# Fitting a minibinder to a resolvase domain

A surface that mixes charged, polar and oily side chains poses a sorting problem: a binder must cover the hydrocarbon without leaving polar groups cut off from both water and a partner. Our target, the N-terminal domain of a Ruminococcus resolvase, offers such a surface, spread across helices, strands and loops.

Target sequence: MAKQTTYNVGIYVRLSQEDERAGESLSIENQKKMLTEYVSKQEGWNLIEICEDDGYSGTSFDRPGIKQILDDAKSGKINLILCKDLSRFGRNYIEVGQYIDYIFPSFNIRFIALSDNVDTLDRNSSAMDLI

Starting binder, 86 residues: MKITHMAPMSEKVEKRVLKELEKIEKLLKKRYGDVKGPVTFTVTEFRGTYYVAGIVRSKKRIVVALASLDENGKLISMRIYDIPLN

In silico complex, binder last:
Amino acid sequence: MAKQTTYNVGIYVRLSQEDERAGESLSIENQKKMLTEYVSKQEGWNLIEICEDDGYSGTSFDRPGIKQILDDAKSGKINLILCKDLSRFGRNYIEVGQYIDYIFPSFNIRFIALSDNVDTLDRNSSAMDLI
Amino acid sequence: MKITHMAPMSEKVEKRVLKELEKIEKLLKKRYGDVKGPVTFTVTEFRGTYYVAGIVRSKKRIVVALASLDENGKLISMRIYDIPLN
């Protein structure tokens, strides 16, 4: 009795100091709670890592947590990247759109942003529709 | 403890890995007194390193242990996430 696709999952979380002071975004801990609970409910998903950029702006991909998870996805250590929403992944919507619509699908990397209902396995969803 | 996935490995390495999982479970239950249920583990392999995730929930928290083990099942690193529910 074989199940379908197995996923090796990397969770990505980010919060800037500005987000913390404003209180508008979920804390790092609440992001981890939401995403870990989601992963734990999915059959065949193996949590590999949680990559974190605490105190970093999303305006550049020059952040250690995002670099690590992107490198691990490209190398095949993980094949699913999970984050709360697109703004955690990046604030440069052109770069984010390139990853979601072109780069991740071309490398067979599944990307999910839960709150934005983005899932690159679902061909009807697009980051540009949500930006 | 409960294991939902375990990468292929030799019998000798498997015994070492299982001992490390038991140590992780005991550590979590000792450190977090409200954690009573079995820890659920997955073990994957990538380029000779084993990646362990142990997840357990209590009424107060979710605890996640992420560990890496070398090719012989010896602990390289571990990070524990204590995620309060309220």

All structures and binding effects here come from computation, not measurement. Each variant is built on and compared with the template, the best design so far.

## Arginine 57 to threonine, arginine 79 to glutamine, proline 84 to isoleucine

In our computational screen, these substitutions are predicted to weaken binding. In the template, binder Arg57 forms a salt bridge with target Glu37, Arg79 has no steady partner, and Pro84 grazes target Lys33. Short, neutral threonine cannot replace that bridge, a plausible cost, but the variant yields no reliable complex to inspect.

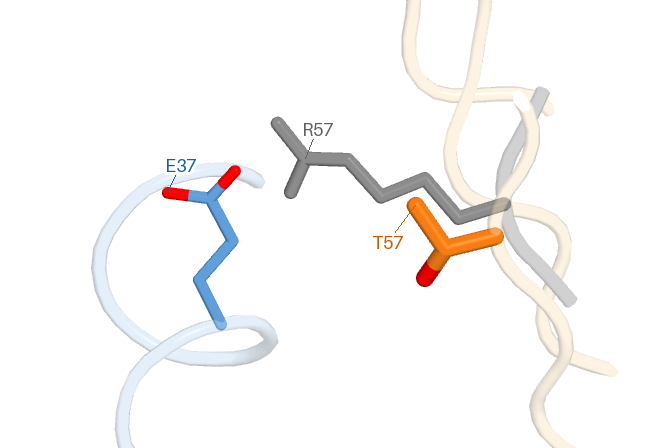
Arginine 57 to threonine beside target Glu37, with the old side chain gray, the new one orange and the target blue. Dashes in these pictures mark polar contacts in a single prediction; some don't hold up in repeat predictions, and the text doesn't count them.

## Valine 13 to leucine, leucine 66 to isoleucine, aspartate 82 to glutamate

Swap these in and the binder is predicted to end up much weaker, with no dependable placement. Of the original residues, only Leu66 is well engaged, resting against target Leu47, Glu49 and Ile50. Isoleucine branches closer to the backbone and may fit that patch poorly, though its effect is not isolated.

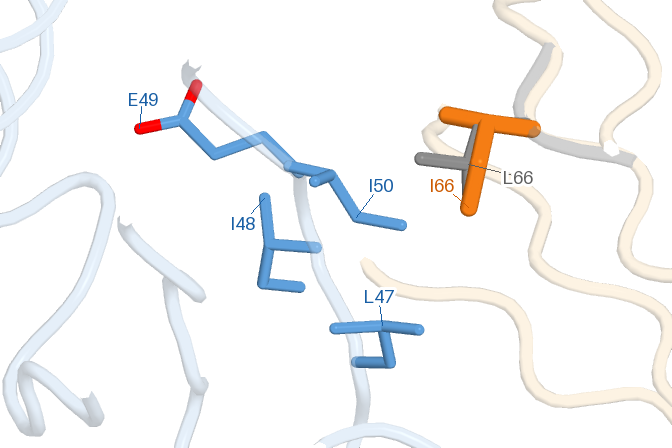
Leucine 66 to isoleucine, with target Leu47, Ile48, Glu49 and Ile50.

## Histidine 5 to glutamine, phenylalanine 46 to glutamine, leucine 66 to isoleucine

This variant is expected to bind the target far worse, and its position is uncertain. It disturbs Leu66 again, along with binder His5, which lies against target Asn46, and binder Phe46, which covers target Ser75, Gly76 and Lys77. A flat ring can lie along backbone and a lysine's hydrocarbon stem in a way glutamine probably cannot.

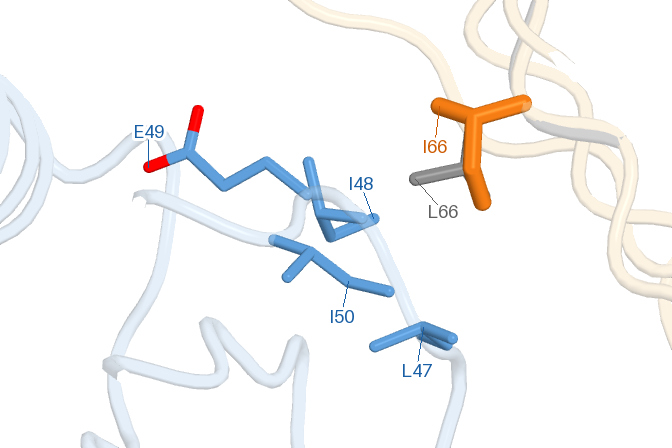
Leucine 66 to isoleucine, overlaid on the template's pose near target Leu47 through Ile50.

## Phenylalanine 46 to methionine, alanine 53 to leucine, isoleucine 55 to alanine

These substitutions render the modelled binder far less sticky, leaving no trustworthy complex. Methionine keeps position 46 oily but gives up the ring. Leucine adds bulk where binder Ala53 already meets target Leu47, while alanine shortens Ile55, which only brushes target Thr36 and Leu47. Any of these could spoil the fit.

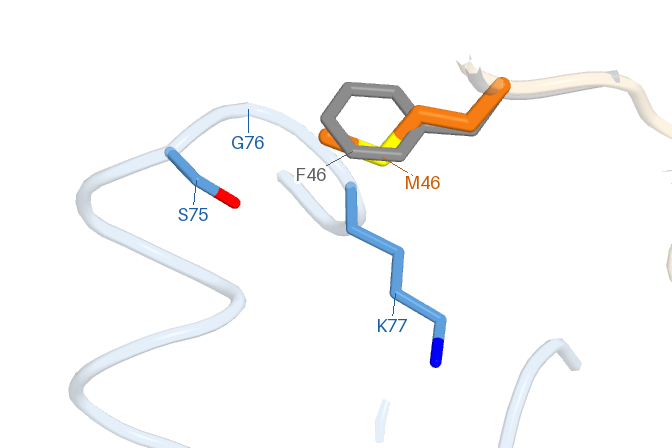
Phenylalanine 46 to methionine, overlaid on the template's pose near target Ser75, Gly76 and Lys77.

## Threonine 44 to serine

Here the prediction flags an affinity gain. Binder Thr44, on the first strand, presses against target Asn46 and Ile48, whereas serine makes hydrogen bonds to target Asn8 and Asn46. Both residues carry a hydroxyl, so removing the methyl group presumably lets it turn toward the asparagine amides. This variant becomes the template.

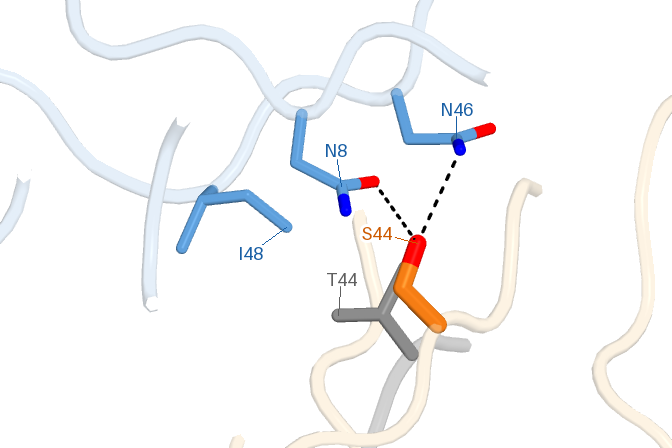
Threonine 44 to serine, with target Asn8, Asn46 and Ile48.

## Phenylalanine 46 to leucine, alanine 53 to methionine, tyrosine 81 to leucine

In silico, affinity declines sharply relative to the template, and no convincing complex forms. The binder loses two rings, Phe46 over target Ser75 through Lys77 and Tyr81 against target Ile50, while position 53 grows beside target Leu47. All the replacements are hydrophobic, which suggests that oiliness alone is insufficient.

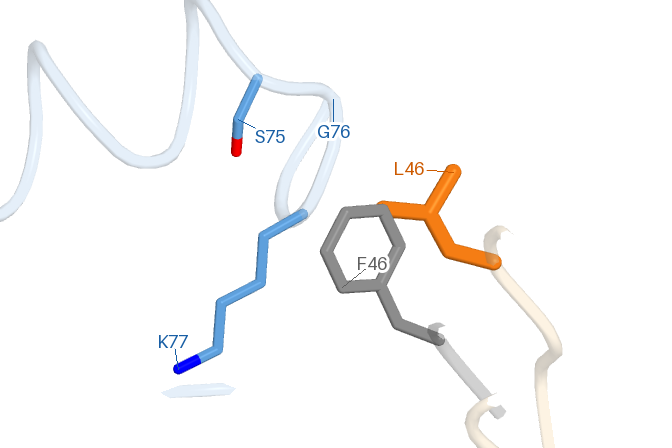
Phenylalanine 46 to leucine, with target Ser75, Gly76 and Lys77.

## Threonine 42 to serine, arginine 47 to lysine

This pair is predicted to weaken binding. Binder Ser42 still touches target Asn46, as threonine does, but binder Lys47 drops arginine's faint contact with target Ser75. Nearby, binder Ser44 loses its hydrogen bond to Asn46, which may be the real cost. Conservative substitutions can unsettle a neighbor.

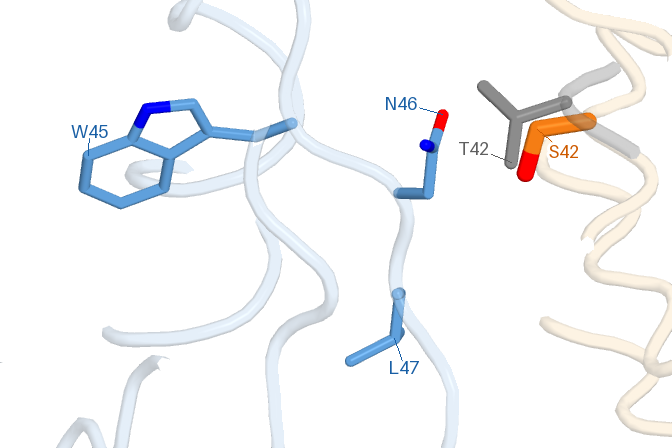
Threonine 42 to serine, with target Trp45, Asn46 and Leu47.

## Phenylalanine 46 to aspartate, arginine 47 to threonine

With these two, the binder comes out much weaker in prediction and cannot be placed with confidence. Aspartate might seem a natural partner for target Lys77, but it is costly to strip of water and covers little of the loop that Phe46 spans. Losing binder Arg47's light touch on target Ser75 may contribute.

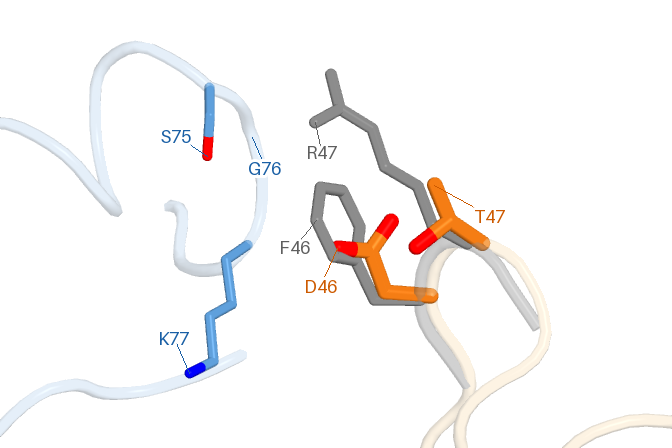
Phenylalanine 46 to aspartate and arginine 47 to threonine, overlaid on the template's pose near target Ser75, Gly76 and Lys77.

## Methionine 6 to leucine

The leucine variant is expected to bind about as well as the template. Neither side chain at this binder loop position steadily touches the target. The template keeps methionine.

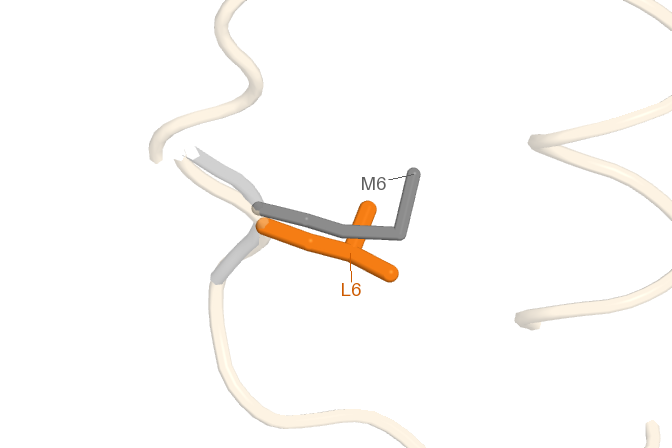
Methionine 6 to leucine, with no target residue close enough to draw.

## Isoleucine 62 to alanine, leucine 66 to glutamate

These substitutions make the modelled binder far less sticky, with no reliable position on the target. Both lie on its third strand. Alanine removes most of the side chain that leans on target Glu37. Glutamate puts a charge against target Leu47 and Ile50 and beside the like-charged Glu49, probably a poor match.

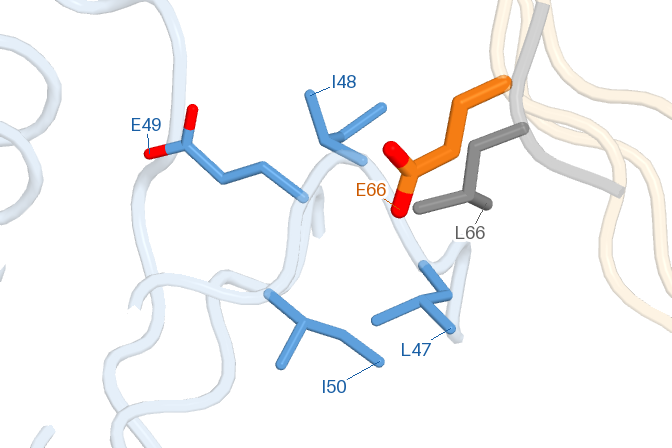
Leucine 66 to glutamate, with target Leu47, Ile48, Glu49 and Ile50.

## Tyrosine 32 to phenylalanine, arginine 57 to lysine

The prediction flags a gain in affinity for this pair. Binder Lys57 keeps arginine's salt bridge to target Glu37, and binder position 32 has no steady target contact before or after. The contacts therefore do not explain the gain or assign it to either substitution. Both enter the template.

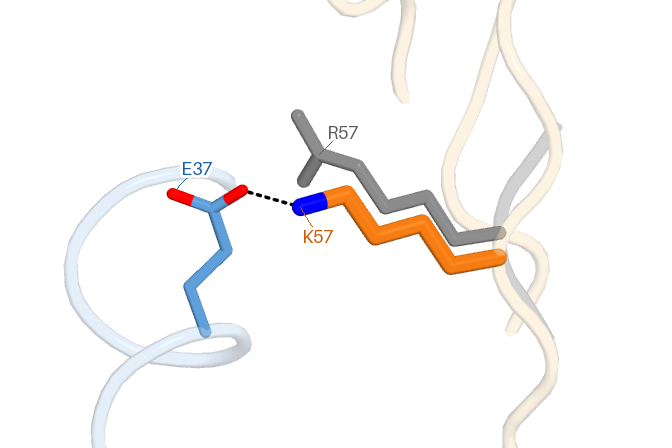
Arginine 57 to lysine, with target Glu37.

## Methionine 9 to isoleucine, glycine 37 to lysine, serine 44 to threonine

In silico, this variant's affinity falls far below the template's. Restoring threonine trades binder Ser44's hydrogen bonds to target Asn8 and Asn46 for simple packing on Asn46 and Ile48, reversing the earlier change. Binder loop positions 9 and 37 make no lasting target contact either way, but could add to the loss through the fold.

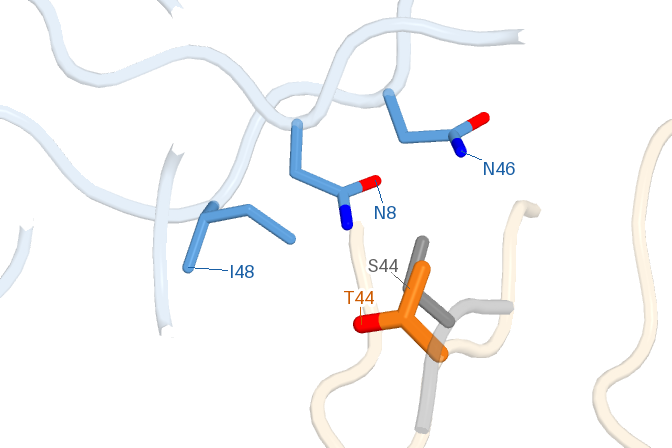
Serine 44 to threonine, with target Asn8, Asn46 and Ile48.

## Alanine 53 to serine

This substitution is predicted to leave binding essentially unchanged. Binder Ser53 sits against target Leu47 just as alanine does, so there seems to be room for a hydroxyl. The template stays as it is.

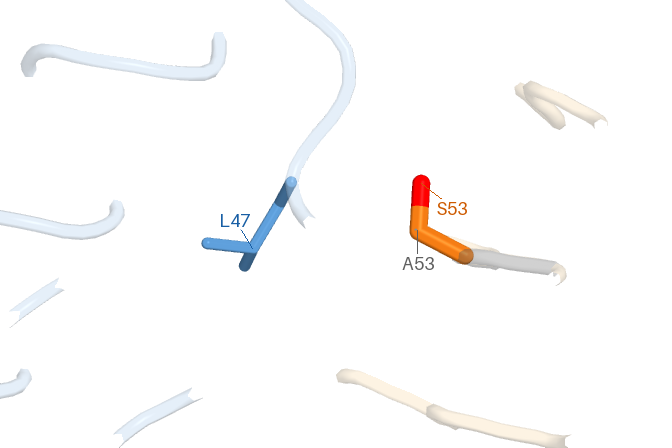
Alanine 53 to serine, with target Leu47.

## Lysine 19 to arginine

Swap in arginine and the binder is expected to bind much like the template. This binder helix position keeps its charge and has no steady target contact with either residue. The substitution is not retained.

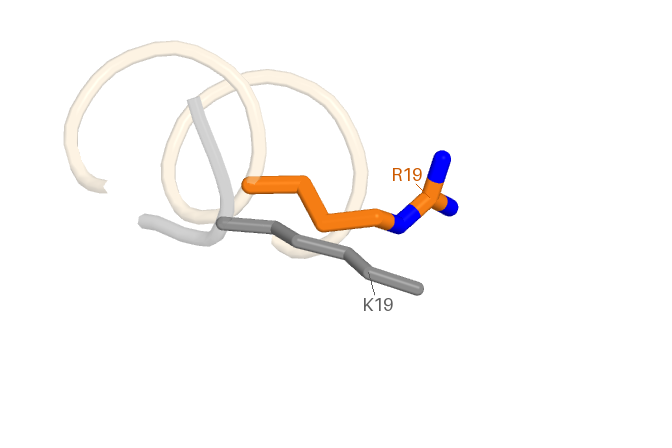
Lysine 19 to arginine, with no target residue close enough to draw.

## Isoleucine 62 to valine

The valine variant is predicted to bind far worse. Binder Ile62 packs against target Glu37, while valine, one carbon shorter, only skims Thr36 and Glu37. Because this substitution stands alone, it points to reach as a requirement here: even a glutamate has a hydrocarbon stem worth covering.

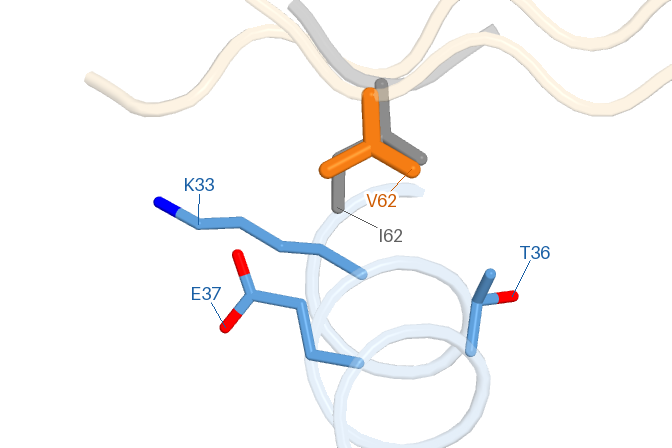
Isoleucine 62 to valine, with target Lys33, Thr36 and Glu37.

## Glutamate 20 to glutamine, alanine 53 to serine, tyrosine 81 to histidine

Together these render the modelled binder stickier. Binder His81 keeps tyrosine's contact with target Ile50 and adds a hydrogen bond to target Lys32, which an uncharged ring nitrogen can accept. Elsewhere, binder Ile55 settles onto target Thr36, and Pro84 onto target Glu29. Binder Ser53 still meets target Leu47, and position 20 stays out of contact. Histidine is a plausible contributor, since serine alone changes little, but it is not isolated. All three join the template.

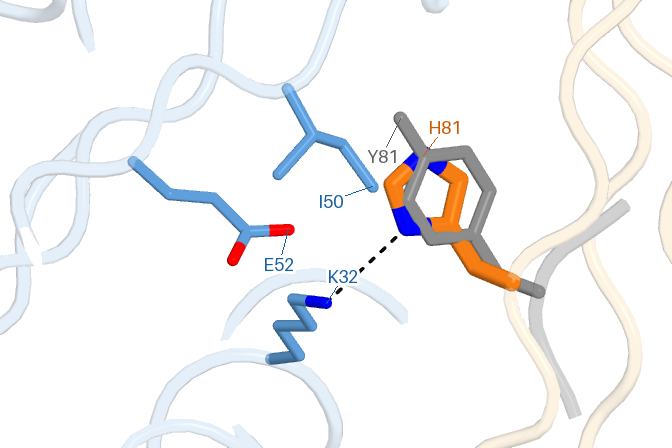
Tyrosine 81 to histidine, with target Lys32, Ile50 and Glu52.

## Threonine 40 to proline

The prediction flags an affinity loss. Neither residue at binder position 40 steadily touches the target, yet the interface shifts. Binder Ser53 gains a hydrogen bond to target Leu47's backbone, Val64 meets target Thr36, and Ile55 moves from Thr36 to Leu47, while Pro84 leaves target Glu29. Proline lacks a backbone NH and may distort the binder's first strand, outweighing the new contacts.

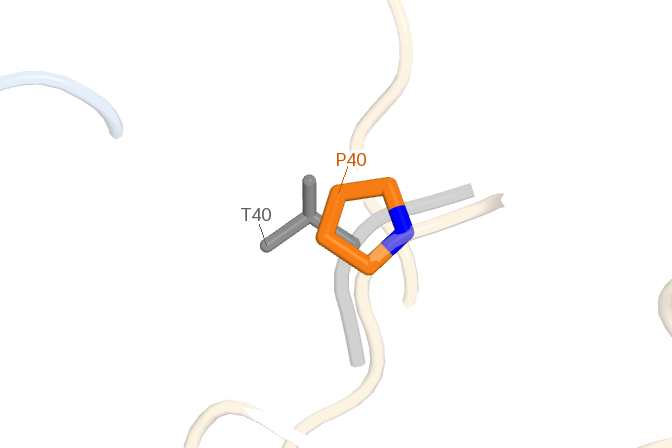
Threonine 40 to proline, with no target residue close enough to draw.

## What this target wants from a binder

The best design carries Gln20, Phe32, Ser44, Ser53, Lys57 and His81. It is predicted to bind far better than the starting binder, with a confidently modelled interface.

Final binder: MKITHMAPMSEKVEKRVLKQLEKIEKLLKKRFGDVKGPVTFTVSEFRGTYYVSGIVKSKKRIVVALASLDENGKLISMRIHDIPLN

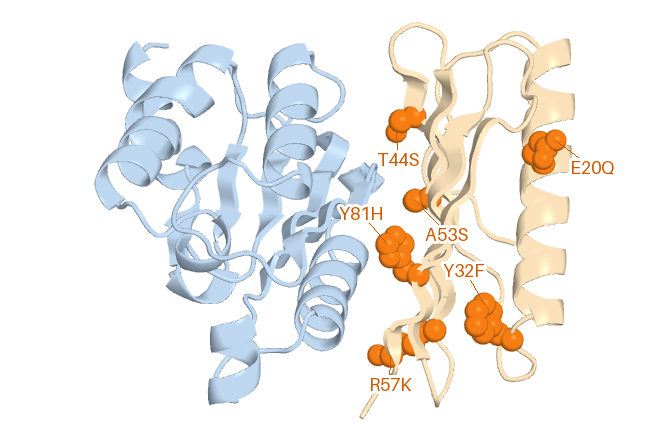
The final complex, with the target pale blue, the binder pale orange and side chains that differ from the start as orange spheres.

The predictions favor a binder that presents closely fitted side chains from its strands. The clearest preferences, each seen in a single substitution, are isoleucine over valine at 62, against target Glu37, and serine over threonine at 44. Ser44 bonds to target Asn46 in the final model, with binder His5 and Thr42 packed alongside.

Evidence from combined substitutions also favors Phe46 over the target's Ser75 to Lys77 loop, Leu66 on target Leu47, Glu49 and Ile50, and a small residue at 53 beside Leu47. Around these, the final model pairs binder Lys57 with target Glu37, Arg79 with target Glu52, and His81 with target Lys32. Binder Tyr51, Ile55 and Ile83 through Leu85 complete the packing.

The predictions argue against shortening Ile62 or placing proline at 40 and, less directly, against replacing Phe46 or Leu66, putting bulk at 53, or removing the positive charge at 57.